Editing a minibinder against an Erythrobacteraceae head-tail adaptor protein

The target is a head-tail adaptor protein from Erythrobacteraceae, or possibly one domain of it.

Target sequence: MDGAAARDRKIVFRSNEPTESPTGEMVPDPGEPFATAMASVNYGKASERRQAGADSAEATATARVLSTEKTRAINADHIAELDEATWNVAGNVPWGRRHRDITLVRRA

Starting binder sequence: MSVDELLREDAEELIEAAEKALGIKYPKEKLDKDNALQIIEVELFYLEKNGFDTDDLLENLYDAVEGKENITLEEFREIIRKNLEKFLKSQQ

Folding the sequences together gives this model.
Amino acid sequence: MDGAAARDRKIVFRSNEPTESPTGEMVPDPGEPFATAMASVNYGKASERRQAGADSAEATATARVLSTEKTRAINADHIAELDEATWNVAGNVPWGRRHRDITLVRRA
Amino acid sequence: MSVDELLREDAEELIEAAEKALGIKYPKEKLDKDNALQIIEVELFYLEKNGFDTDDLLENLYDAVEGKENITLEEFREIIRKNLEKFLKSQQ
């Protein structure tokens, strides 16, 4: 069953710690998933897809997830996979007593 | 649709639903608290999607699980059963 009205989506969080290449260069390397959750997703007004063209407006989204030890640990060093796209984590704040609102920004 | 018709009372059924939804395999003998909360989260999403107010159910299940490092399957069954019975009464 879809989640269009509820916007229920699977979201996967990974670390993005650079690793050393065989030549000694440090390159971005998403790690294994450390948190997977069902999320209620709301897209911000900046996500109106003005990125292709004149200005580099960043797409934003807020993912509301259950507060667990792992989702409380999500921070700006992490990335998220959502809707077949990769997002940078920009924030993680409480919503109510049992949820976290994770702010996501996709790069232009 | 009534909550009685939607309720998944079987802990194994809840675990299987969460495995399908999240693409995770859970140990069957015991769960750590994060795994238990993930399974609970999937059930709550299911109920909320069908129009039920799950705020009290979430509070009770979260509190029952958060205080435990590991939860046997039997403990999980009892936590689920006890709190779903409360939920059903609250919908009356």
């Amino acid at each position: 069953m879809d989640g269009a009205a509820a916007r229920d989506r699977k979201i996967v969080f990974r670390s993005n710690e650079p690793t050393e290449s065989p030549t000694g260069e440090m390159v971005p390397d998403p790690g294994e998933p450390f948190a997977t959750a069902m999320a209620s997703v709301n897209y911000g007004k900046a996500s109106e897809r003005r990125q292709a063209g004149a200005d580099s407006a960043e797409a934003t989204a807020t993912a509301r997830v259950l507060s667990t030890e792992k989702t409380r640990a999500i921070n700006a060093d992490h990335i998220a996979e959502l809707d077949e796209a990769t997002w940078n984590v920009a924030g993680n704040v409480p919503w109510g007593r049992r949820h976290r609102d994770i702010t996501l920004v996709r790069r232009a | 649709m009534s909550v009685d018709e939607l309720l998944r009372e079987d802990a194994e059924e809840l675990i299987e639903a969460a495995e399908k939804a999240l693409g995770i395999k859970y140990p069957k003998e015991k769960l750590d608290k994060d795994n238990a909360l993930q399974i609970i989260e999937v059930e709550l999403f299911y109920l909320e999607k069908n129009g039920f107010d799950t705020d009290d159910l979430l509070e009770n299940l979260y509190d029952a699980v958060e205080g435990k490092e590991n939860i046997t399957l039997e403990e999980f069954r009892e936590i689920i059963r006890k709190n779903l019975e409360k939920f059903l009464k609250s919908q009356q």

All structures and effects on binding described here are computed predictions, presumably sensible guesses, and none has been measured.

The first variant, E43L/E48R, ranks far higher than the starting design and becomes the running best. Both positions lie in the binder's helix 3, and neither glutamate has a lasting contact with the target. Leu43 has none either, while Arg48 just reaches the target's Asp8. The edits remove negative charge and put a positive side chain near an acidic one, which plausibly helps. So light a contact hardly explains so large a gain, however, and neither edit is tested alone.

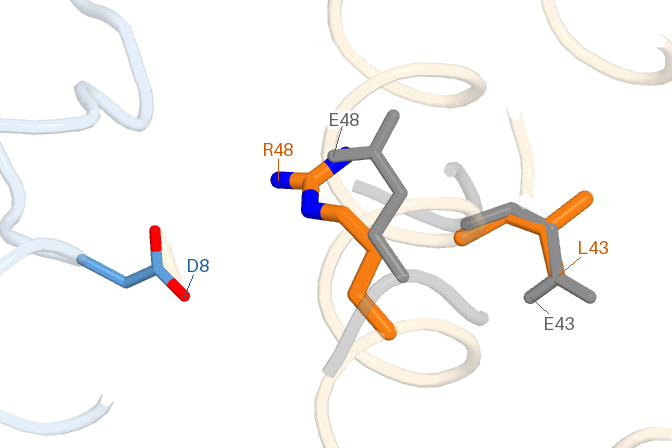
The binder edits E48R and E43L with target Asp8, showing old side chains in gray, new ones in orange and target residues in blue. Each close-up shows one of several predicted models, with close polar atoms joined by dashes; the text follows the consensus of the predictions, so the two can differ.

A21F/L22K/F45N/D63W is predicted to be severely damaging. In the running best, Leu22 in helix 2 lies against the target's Thr36, Ala37 and Met38, and its neighbor Ala21 grazes target Lys10 and Met38. The binder's Phe45 in helix 3 covers target Asp8 and Met38, and its Asp63 in helix 4 forms a salt bridge with target Arg98. The variant cannot be placed reliably on the target, so its new contacts are unknown. Losing the nonpolar cover around Met38 is one possible cause.

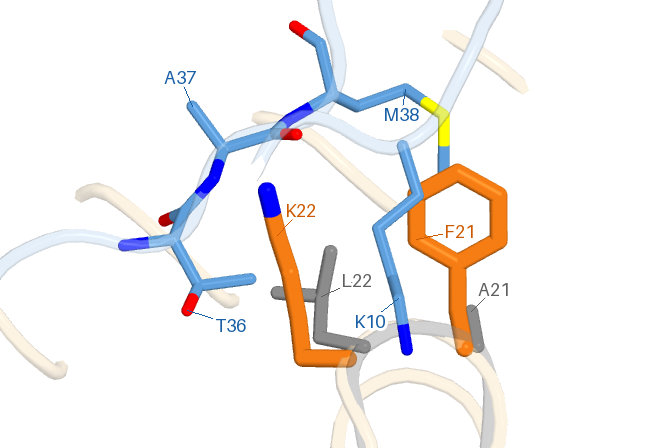
L22K and A21F, laid onto the earlier design's pose, with target Lys10, Thr36, Ala37 and Met38.

With E41L/E59Q, the design ranks far lower than the running best. The binder's Glu41 in helix 3 rests against the target's Met38 and Leu66 and hydrogen bonds to their backbone, while Glu59 in helix 4 pairs with the target's Arg97 and Arg98. Leucine's side chain cannot make those hydrogen bonds, and glutamine has no charge for a salt bridge. The variant has no dependable pose, and either edit could be responsible.

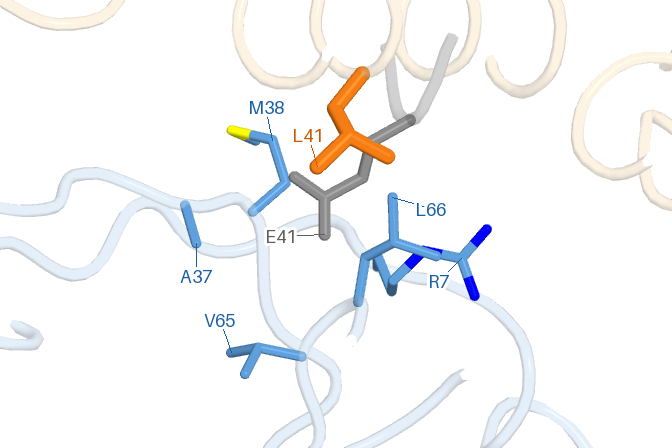
E41L with target Arg7, Ala37, Met38, Val65 and Leu66.

Y62Q, a single edit in helix 4, is predicted to be very damaging. The binder's Tyr62 lays its ring against the target's Leu66 and Arg98 and hydrogen bonds to the backbone of target Ser67. With glutamine there, the binder's placement becomes uncertain. Glutamine can also form hydrogen bonds, but it is shorter and more flexible, which suggests that the site needs a polar group held out on a rigid ring.

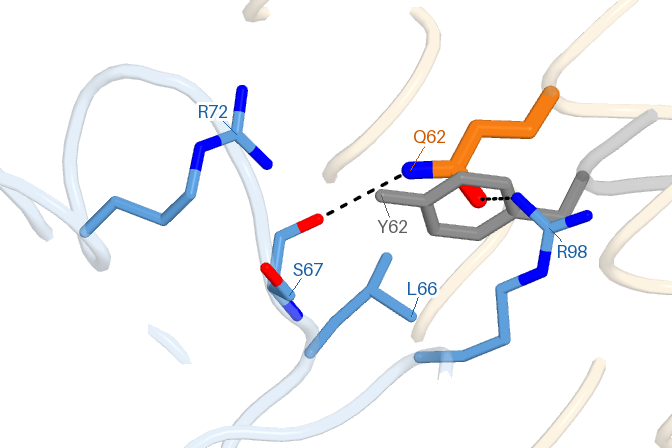
Y62Q with target Leu66, Ser67, Arg72 and Arg98.

The variant I24M/K33Y ranks much lower. Ile24, in a binder loop, touches the target's Thr36, and Lys33 in helix 3 sits near the similarly charged target Arg72. Removing that repulsion might seem helpful, yet no well-defined complex is predicted. The old contacts do not clearly account for a loss of this size.

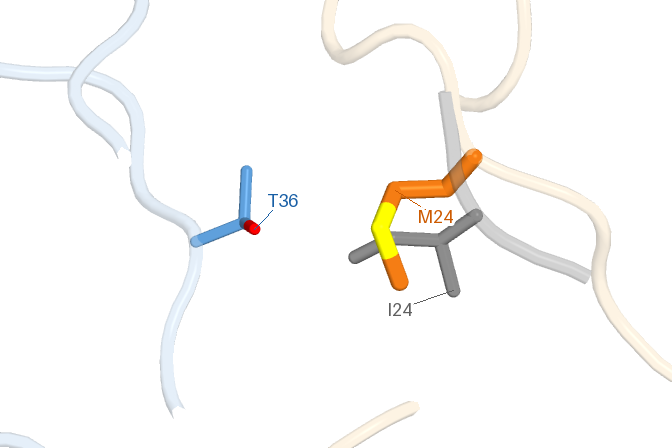
I24M with target Thr36.

L22Q/D34E/L37Q/Y62K is predicted to be strongly damaging. The edits put polar side chains where the binder's Leu22 meets the target's Thr36 to Met38 and where Leu37 in helix 3 meets target Leu66 and Thr68. They also lengthen the binder's Asp34, which hydrogen bonds to the backbone of target Glu69 and Lys70, and they remove the Tyr62 ring. No trustworthy pose remains. Since replacing Tyr62 alone is already costly, this variant says little about the other positions.

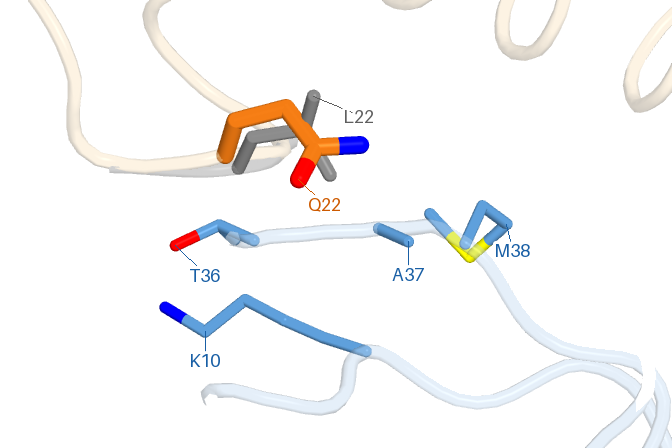
L22Q, laid onto the earlier design's pose, with target Lys10, Thr36, Ala37 and Met38.

On its own, D34W ranks far lower than the running best. Asp34 in the binder's helix 3 meets the backbone of target Glu69 and Lys70 at the start of a short helix. Backbone amides are typically exposed at such a spot, and aspartate is well suited to cap them, here despite the nearby negative charge of Glu69. Tryptophan is much larger and cannot accept those hydrogen bonds, which may be why the variant finds no settled position.

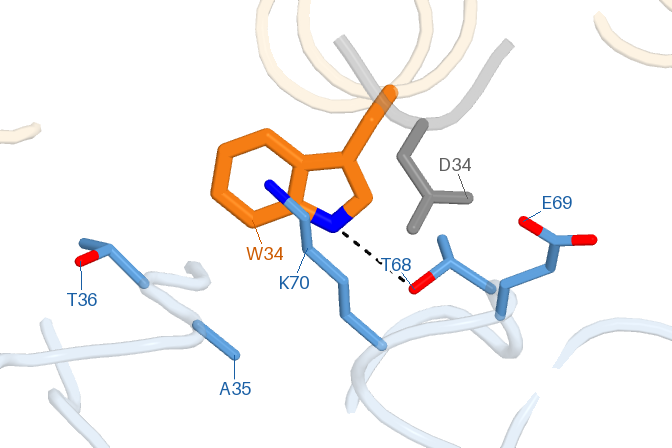
D34W with target Ala35, Thr36, Thr68, Glu69 and Lys70.

E41G/D63K is predicted to be tolerated, ranking about level with the running best, and is not carried forward. The binder's Gly41 gives up the hydrogen bonds to target Met38 and Leu66 and only brushes Leu66. Lys63 trades the salt bridge with target Arg98 for a faint contact. Unless the edits offset each other, neither acidic side chain is essential. The earlier loss with E41L/E59Q may therefore reflect a poor fit of leucine or the missing charge at position 59.

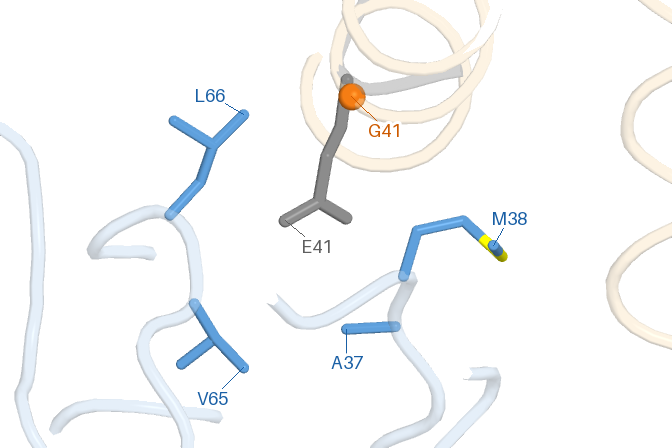
E41G with target Ala37, Met38, Val65 and Leu66.

D34A is predicted to be highly damaging. Alanine at this binder position cannot hydrogen bond through its side chain to target Glu69 and Lys70, and the complex is again poorly defined. Because a small replacement fails as a large one does, crowding is an insufficient explanation. The likelier common cause is loss of the aspartate cap on the target helix.

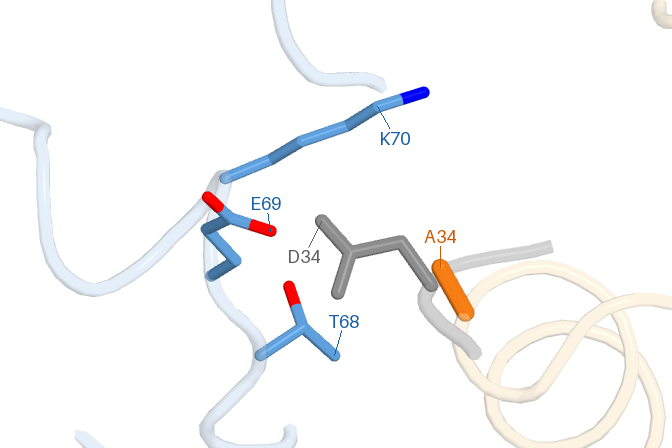
D34A with target Thr68, Glu69 and Lys70.

Combining L22F/Q38F/V42N/D63K gives a variant that ranks far lower. In helix 3, the binder's Gln38 hydrogen bonds to the backbone of target Thr36, which a phenylalanine side chain cannot do, and Val42 has no consistent target contact. The other edits enlarge the side chain facing target Thr36 to Met38 and reverse the charge facing target Arg98. D63K has appeared in a tolerated variant, so suspicion falls more on the rest, but there is no credible pose to examine.

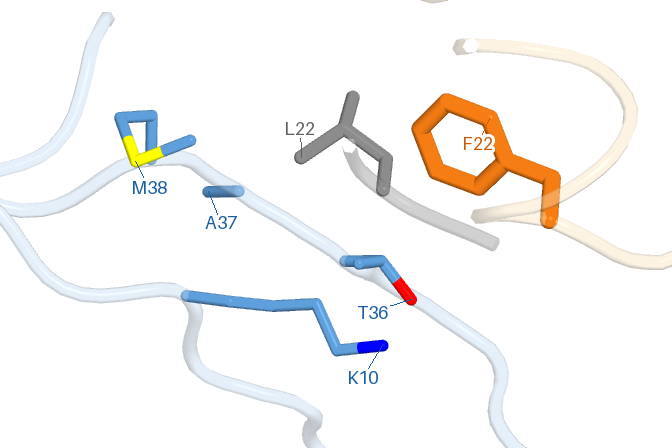
L22F, laid onto the earlier design's pose, with target Lys10, Thr36, Ala37 and Met38.

L22Q/I24L/Y62F/D63R ranks much lower than the running best. The binder's Leu22 and Ile24 both touch target Thr36, and the edits make one polar and reshape the other. Phe62 lacks the hydroxyl that reaches target Ser67, and Arg63 puts a positive charge where aspartate paired with target Arg98. The modelled placement is too uncertain to show which change matters most.

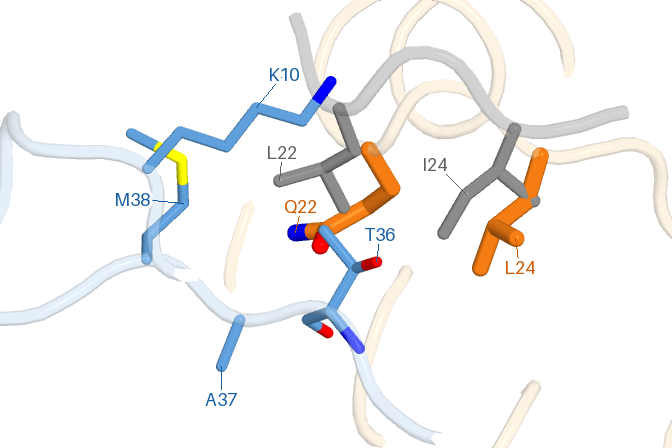
L22Q and I24L with target Lys10, Thr36, Ala37 and Met38.

Q38E is predicted to be advantageous, and it joins E43L/E48R in the running best. The binder's Gln38 hydrogen bonds to the backbone of target Thr36, whereas Glu38 forms a salt bridge with target Lys70. The binder's Ile24 also loses its contact with Thr36. Glutamate and glutamine are nearly the same size, so the gain probably comes from the new charge pair, which appears to outweigh the contacts given up.

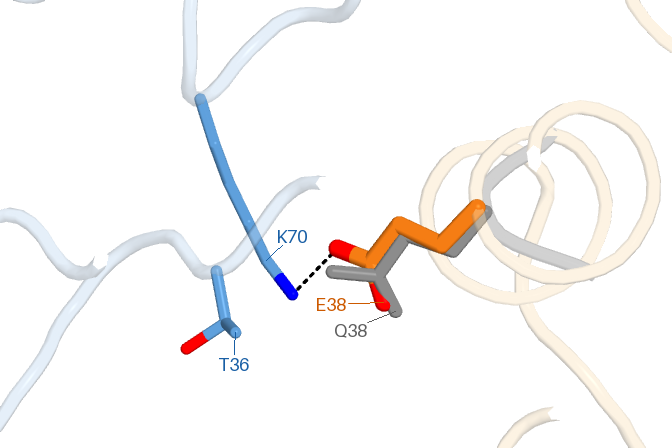
Q38E with target Thr36 and Lys70.

Against this running best, Y62F ranks far lower. The binder's Phe62 still lies against target Arg98, and its Ile24 regains contact with target Thr36, but the hydrogen bond to the backbone of target Ser67 is gone. The edit removes only a hydroxyl, which points to that bond as important. Together with Y62Q, it suggests that neither a ring nor a polar end is enough alone.

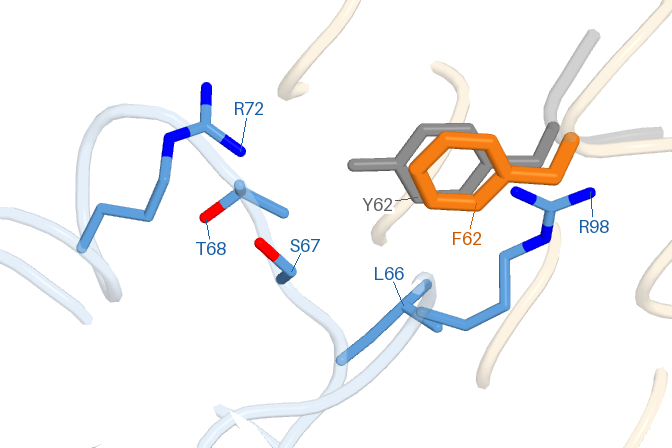
Y62F with target Leu66, Ser67, Thr68, Arg72 and Arg98.

The pair L22I/Y62V is predicted to be severely damaging. Ile22 keeps contact with target Thr36 but no longer covers Ala37 and Met38. Val62 touches target Arg98 without bonding to Ser67, and Leu58 in the binder's helix 4 loses its own contact with Arg98. A new backbone hydrogen bond from binder Ala21 to target Lys10 and a salt bridge from binder Arg48 to target Asp8 do not compensate. Loss of the tyrosine could explain the result by itself.

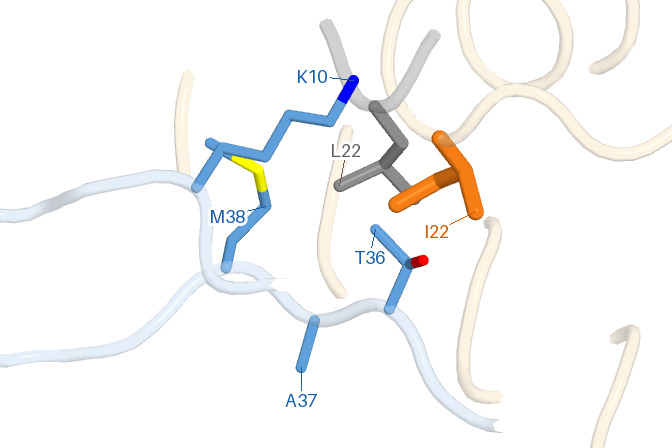
L22I with target Lys10, Thr36, Ala37 and Met38.

L22F/D63M ranks far lower. Phe22 still covers target Thr36 to Met38 and adds a backbone hydrogen bond to Lys10, while Met63 makes only a glancing contact with target Arg98 in place of a salt bridge. The binder's Leu58 and Glu59 also stop packing against Arg98, and its Glu41 loses the hydrogen bond to target Leu66. Despite gains elsewhere, including binder Leu37 against Leu66, the fit around Arg98 seems to loosen. Either edit could cause this.

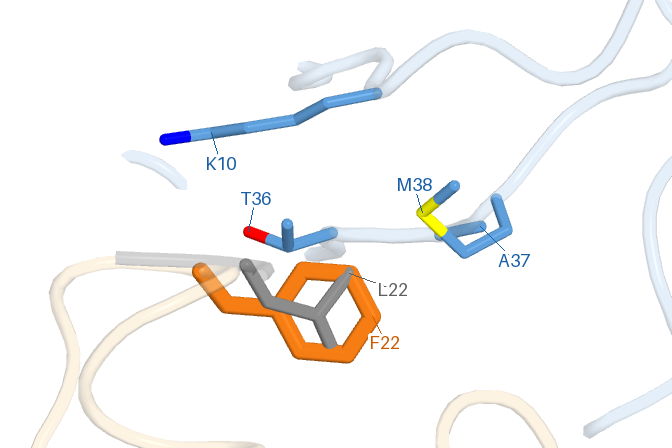
L22F with target Lys10, Thr36, Ala37 and Met38.

F45Y/E59D is predicted to be tolerated, with little change in rank, and the running best stays as it is. Tyr45 keeps the ring's contacts with target Asp8 and Met38 and also reaches Ala5. The shorter Asp59 holds target Arg98 but lets go of Arg97, which pairs with the binder's Asp63 instead. Binder Arg48 pairs with Asp8 and binder Leu58 meets target His99, while Glu66, in a binder loop, loses its bridge to Arg98. The binder's acidic residues appear able to share these arginines in more than one way.

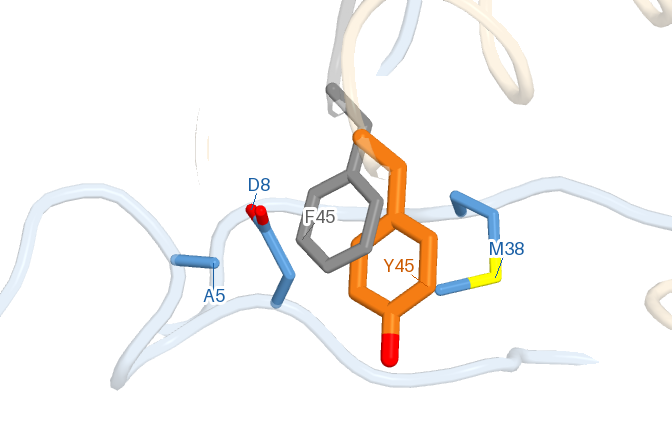
F45Y with target Ala5, Asp8 and Met38.

With A21S/L22I/K33Q/F45L, the design ranks much lower. Ser21 only skims target Lys10, and Ile22, although its backbone bonds to Lys10, again covers Thr36 without Ala37 or Met38. Gln33 loses the salt bridge that Lys33 makes with target Glu69 in the current running best, while Leu45 still meets target Asp8 and Met38. Binder Asp34 also stops packing against target Lys70, and binder Glu41 loses its bond to target Leu66. The repeated pattern at position 22 suggests that isoleucine, which branches closer to the backbone than leucine, fits less well, though its effect is not isolated.

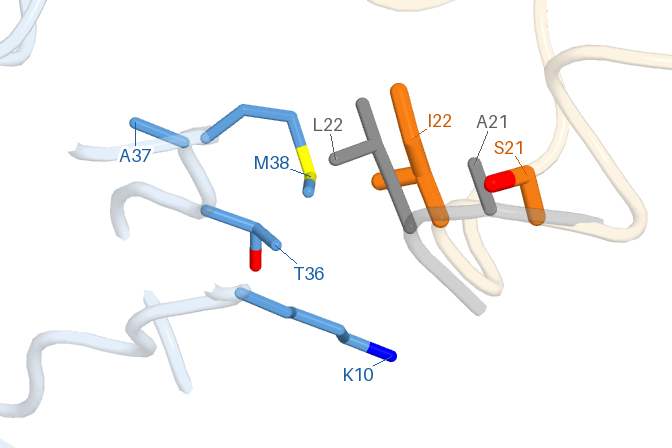
L22I and A21S with target Lys10, Thr36, Ala37 and Met38.

L22Y/E59D is predicted to be damaging, though less severely. Tyr22 covers the same target residues as leucine, and Asp59 again keeps target Arg98 while releasing Arg97. The binder's Asp63 picks up Arg97, and its Glu66 moves there from Arg98. Binder Glu41 loses its bond to target Leu66, and binder Lys33 comes close to the positive target Arg72. Since E59D is tolerated alongside F45Y, the bulkier residue at position 22 is the likelier cause.

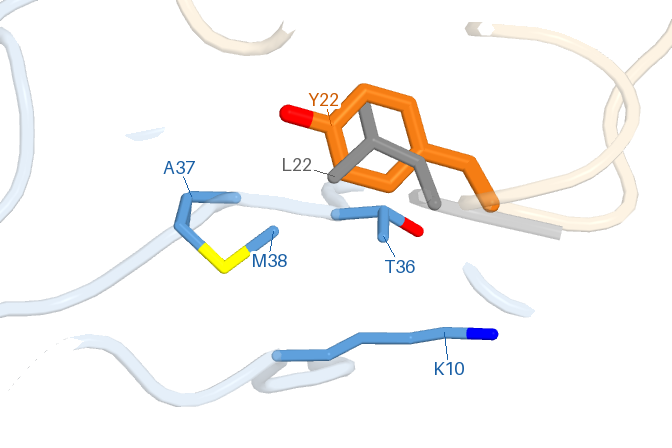
L22Y with target Lys10, Thr36, Ala37 and Met38.

A21I/E41G/F45Y/D55P ranks higher and becomes the running best. Ile21 makes a backbone hydrogen bond to target Lys10, which alanine only grazed. Gly41 gives up the hydrogen bonds to target Met38 and Leu66, and Tyr45 stays against target Asp8 and Met38. Position 55 in helix 4 has no stable target contact before or after. Elsewhere, binder Arg48 pairs with target Asp8, Leu58 reaches target His99 and Asp63 gains target Arg97, while the binder's Glu59 and Glu66 lose their bridges to Arg97 and Arg98 respectively. E41G and F45Y have each appeared in a variant that ranks level, so the gain may come from A21I, D55P or the combination.

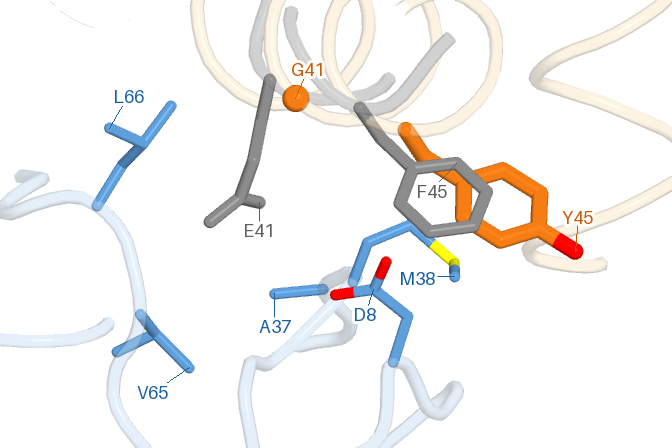
E41G and F45Y with target Asp8, Ala37, Met38, Val65 and Leu66.

The best design overall carries A21I/Q38E/E41G/E43L/F45Y/E48R/D55P. It ranks far higher than the starting design, and its interface is predicted with confidence.

Final binder sequence: MSVDELLREDAEELIEAAEKILGIKYPKEKLDKDNALEIIGVLLYYLRKNGFDTPDLLENLYDAVEGKENITLEEFREIIRKNLEKFLKSQQ

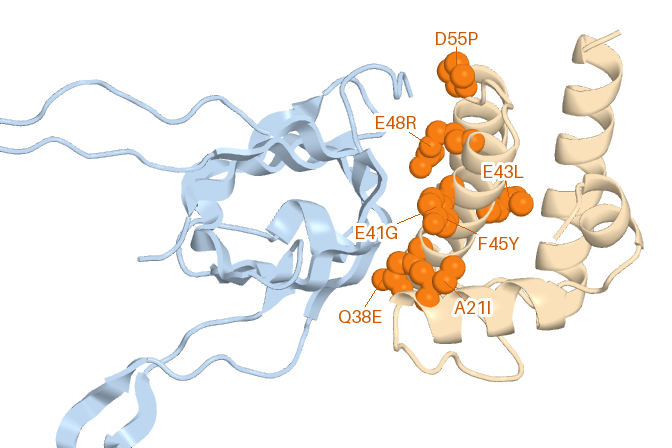
The whole final complex, with the target in pale blue, the binder in pale orange and the side chains that differ from the start as orange spheres.

For this target, the predictions most clearly favor side chains that hydrogen bond to the backbone between its Ser67 and Lys70. The binder's Tyr62 bonds to Ser67 while resting on Arg98, and its Asp34 caps the helix at Glu69 and Lys70. Every single edit tried at either position is predicted to be very damaging, even tyrosine to phenylalanine. The predictions also favor nonpolar cover around target Met38, with leucine at binder position 22 and phenylalanine or tyrosine at 45, although this evidence comes only from combined edits. The binder's Leu37 and Leu58 add packing against target Thr68 and Leu66 respectively, but neither is tested alone.

Around these contacts, the predictions favor complementary charge: glutamate at binder position 38 for target Lys70 and, less certainly, arginine at 48 for target Asp8 and acidic residues among 59, 63 and 66 for target Arg97 and Arg98. Individual pairings in that acidic group can shift, and binder position 41 can be as small as glycine. The changes to avoid, by these predictions, are replacing Asp34 or Tyr62 and, more tentatively, exchanging Leu22 for a polar, aromatic or beta-branched residue, removing the ring at 45, or combining leucine at 41 with an uncharged residue at 59.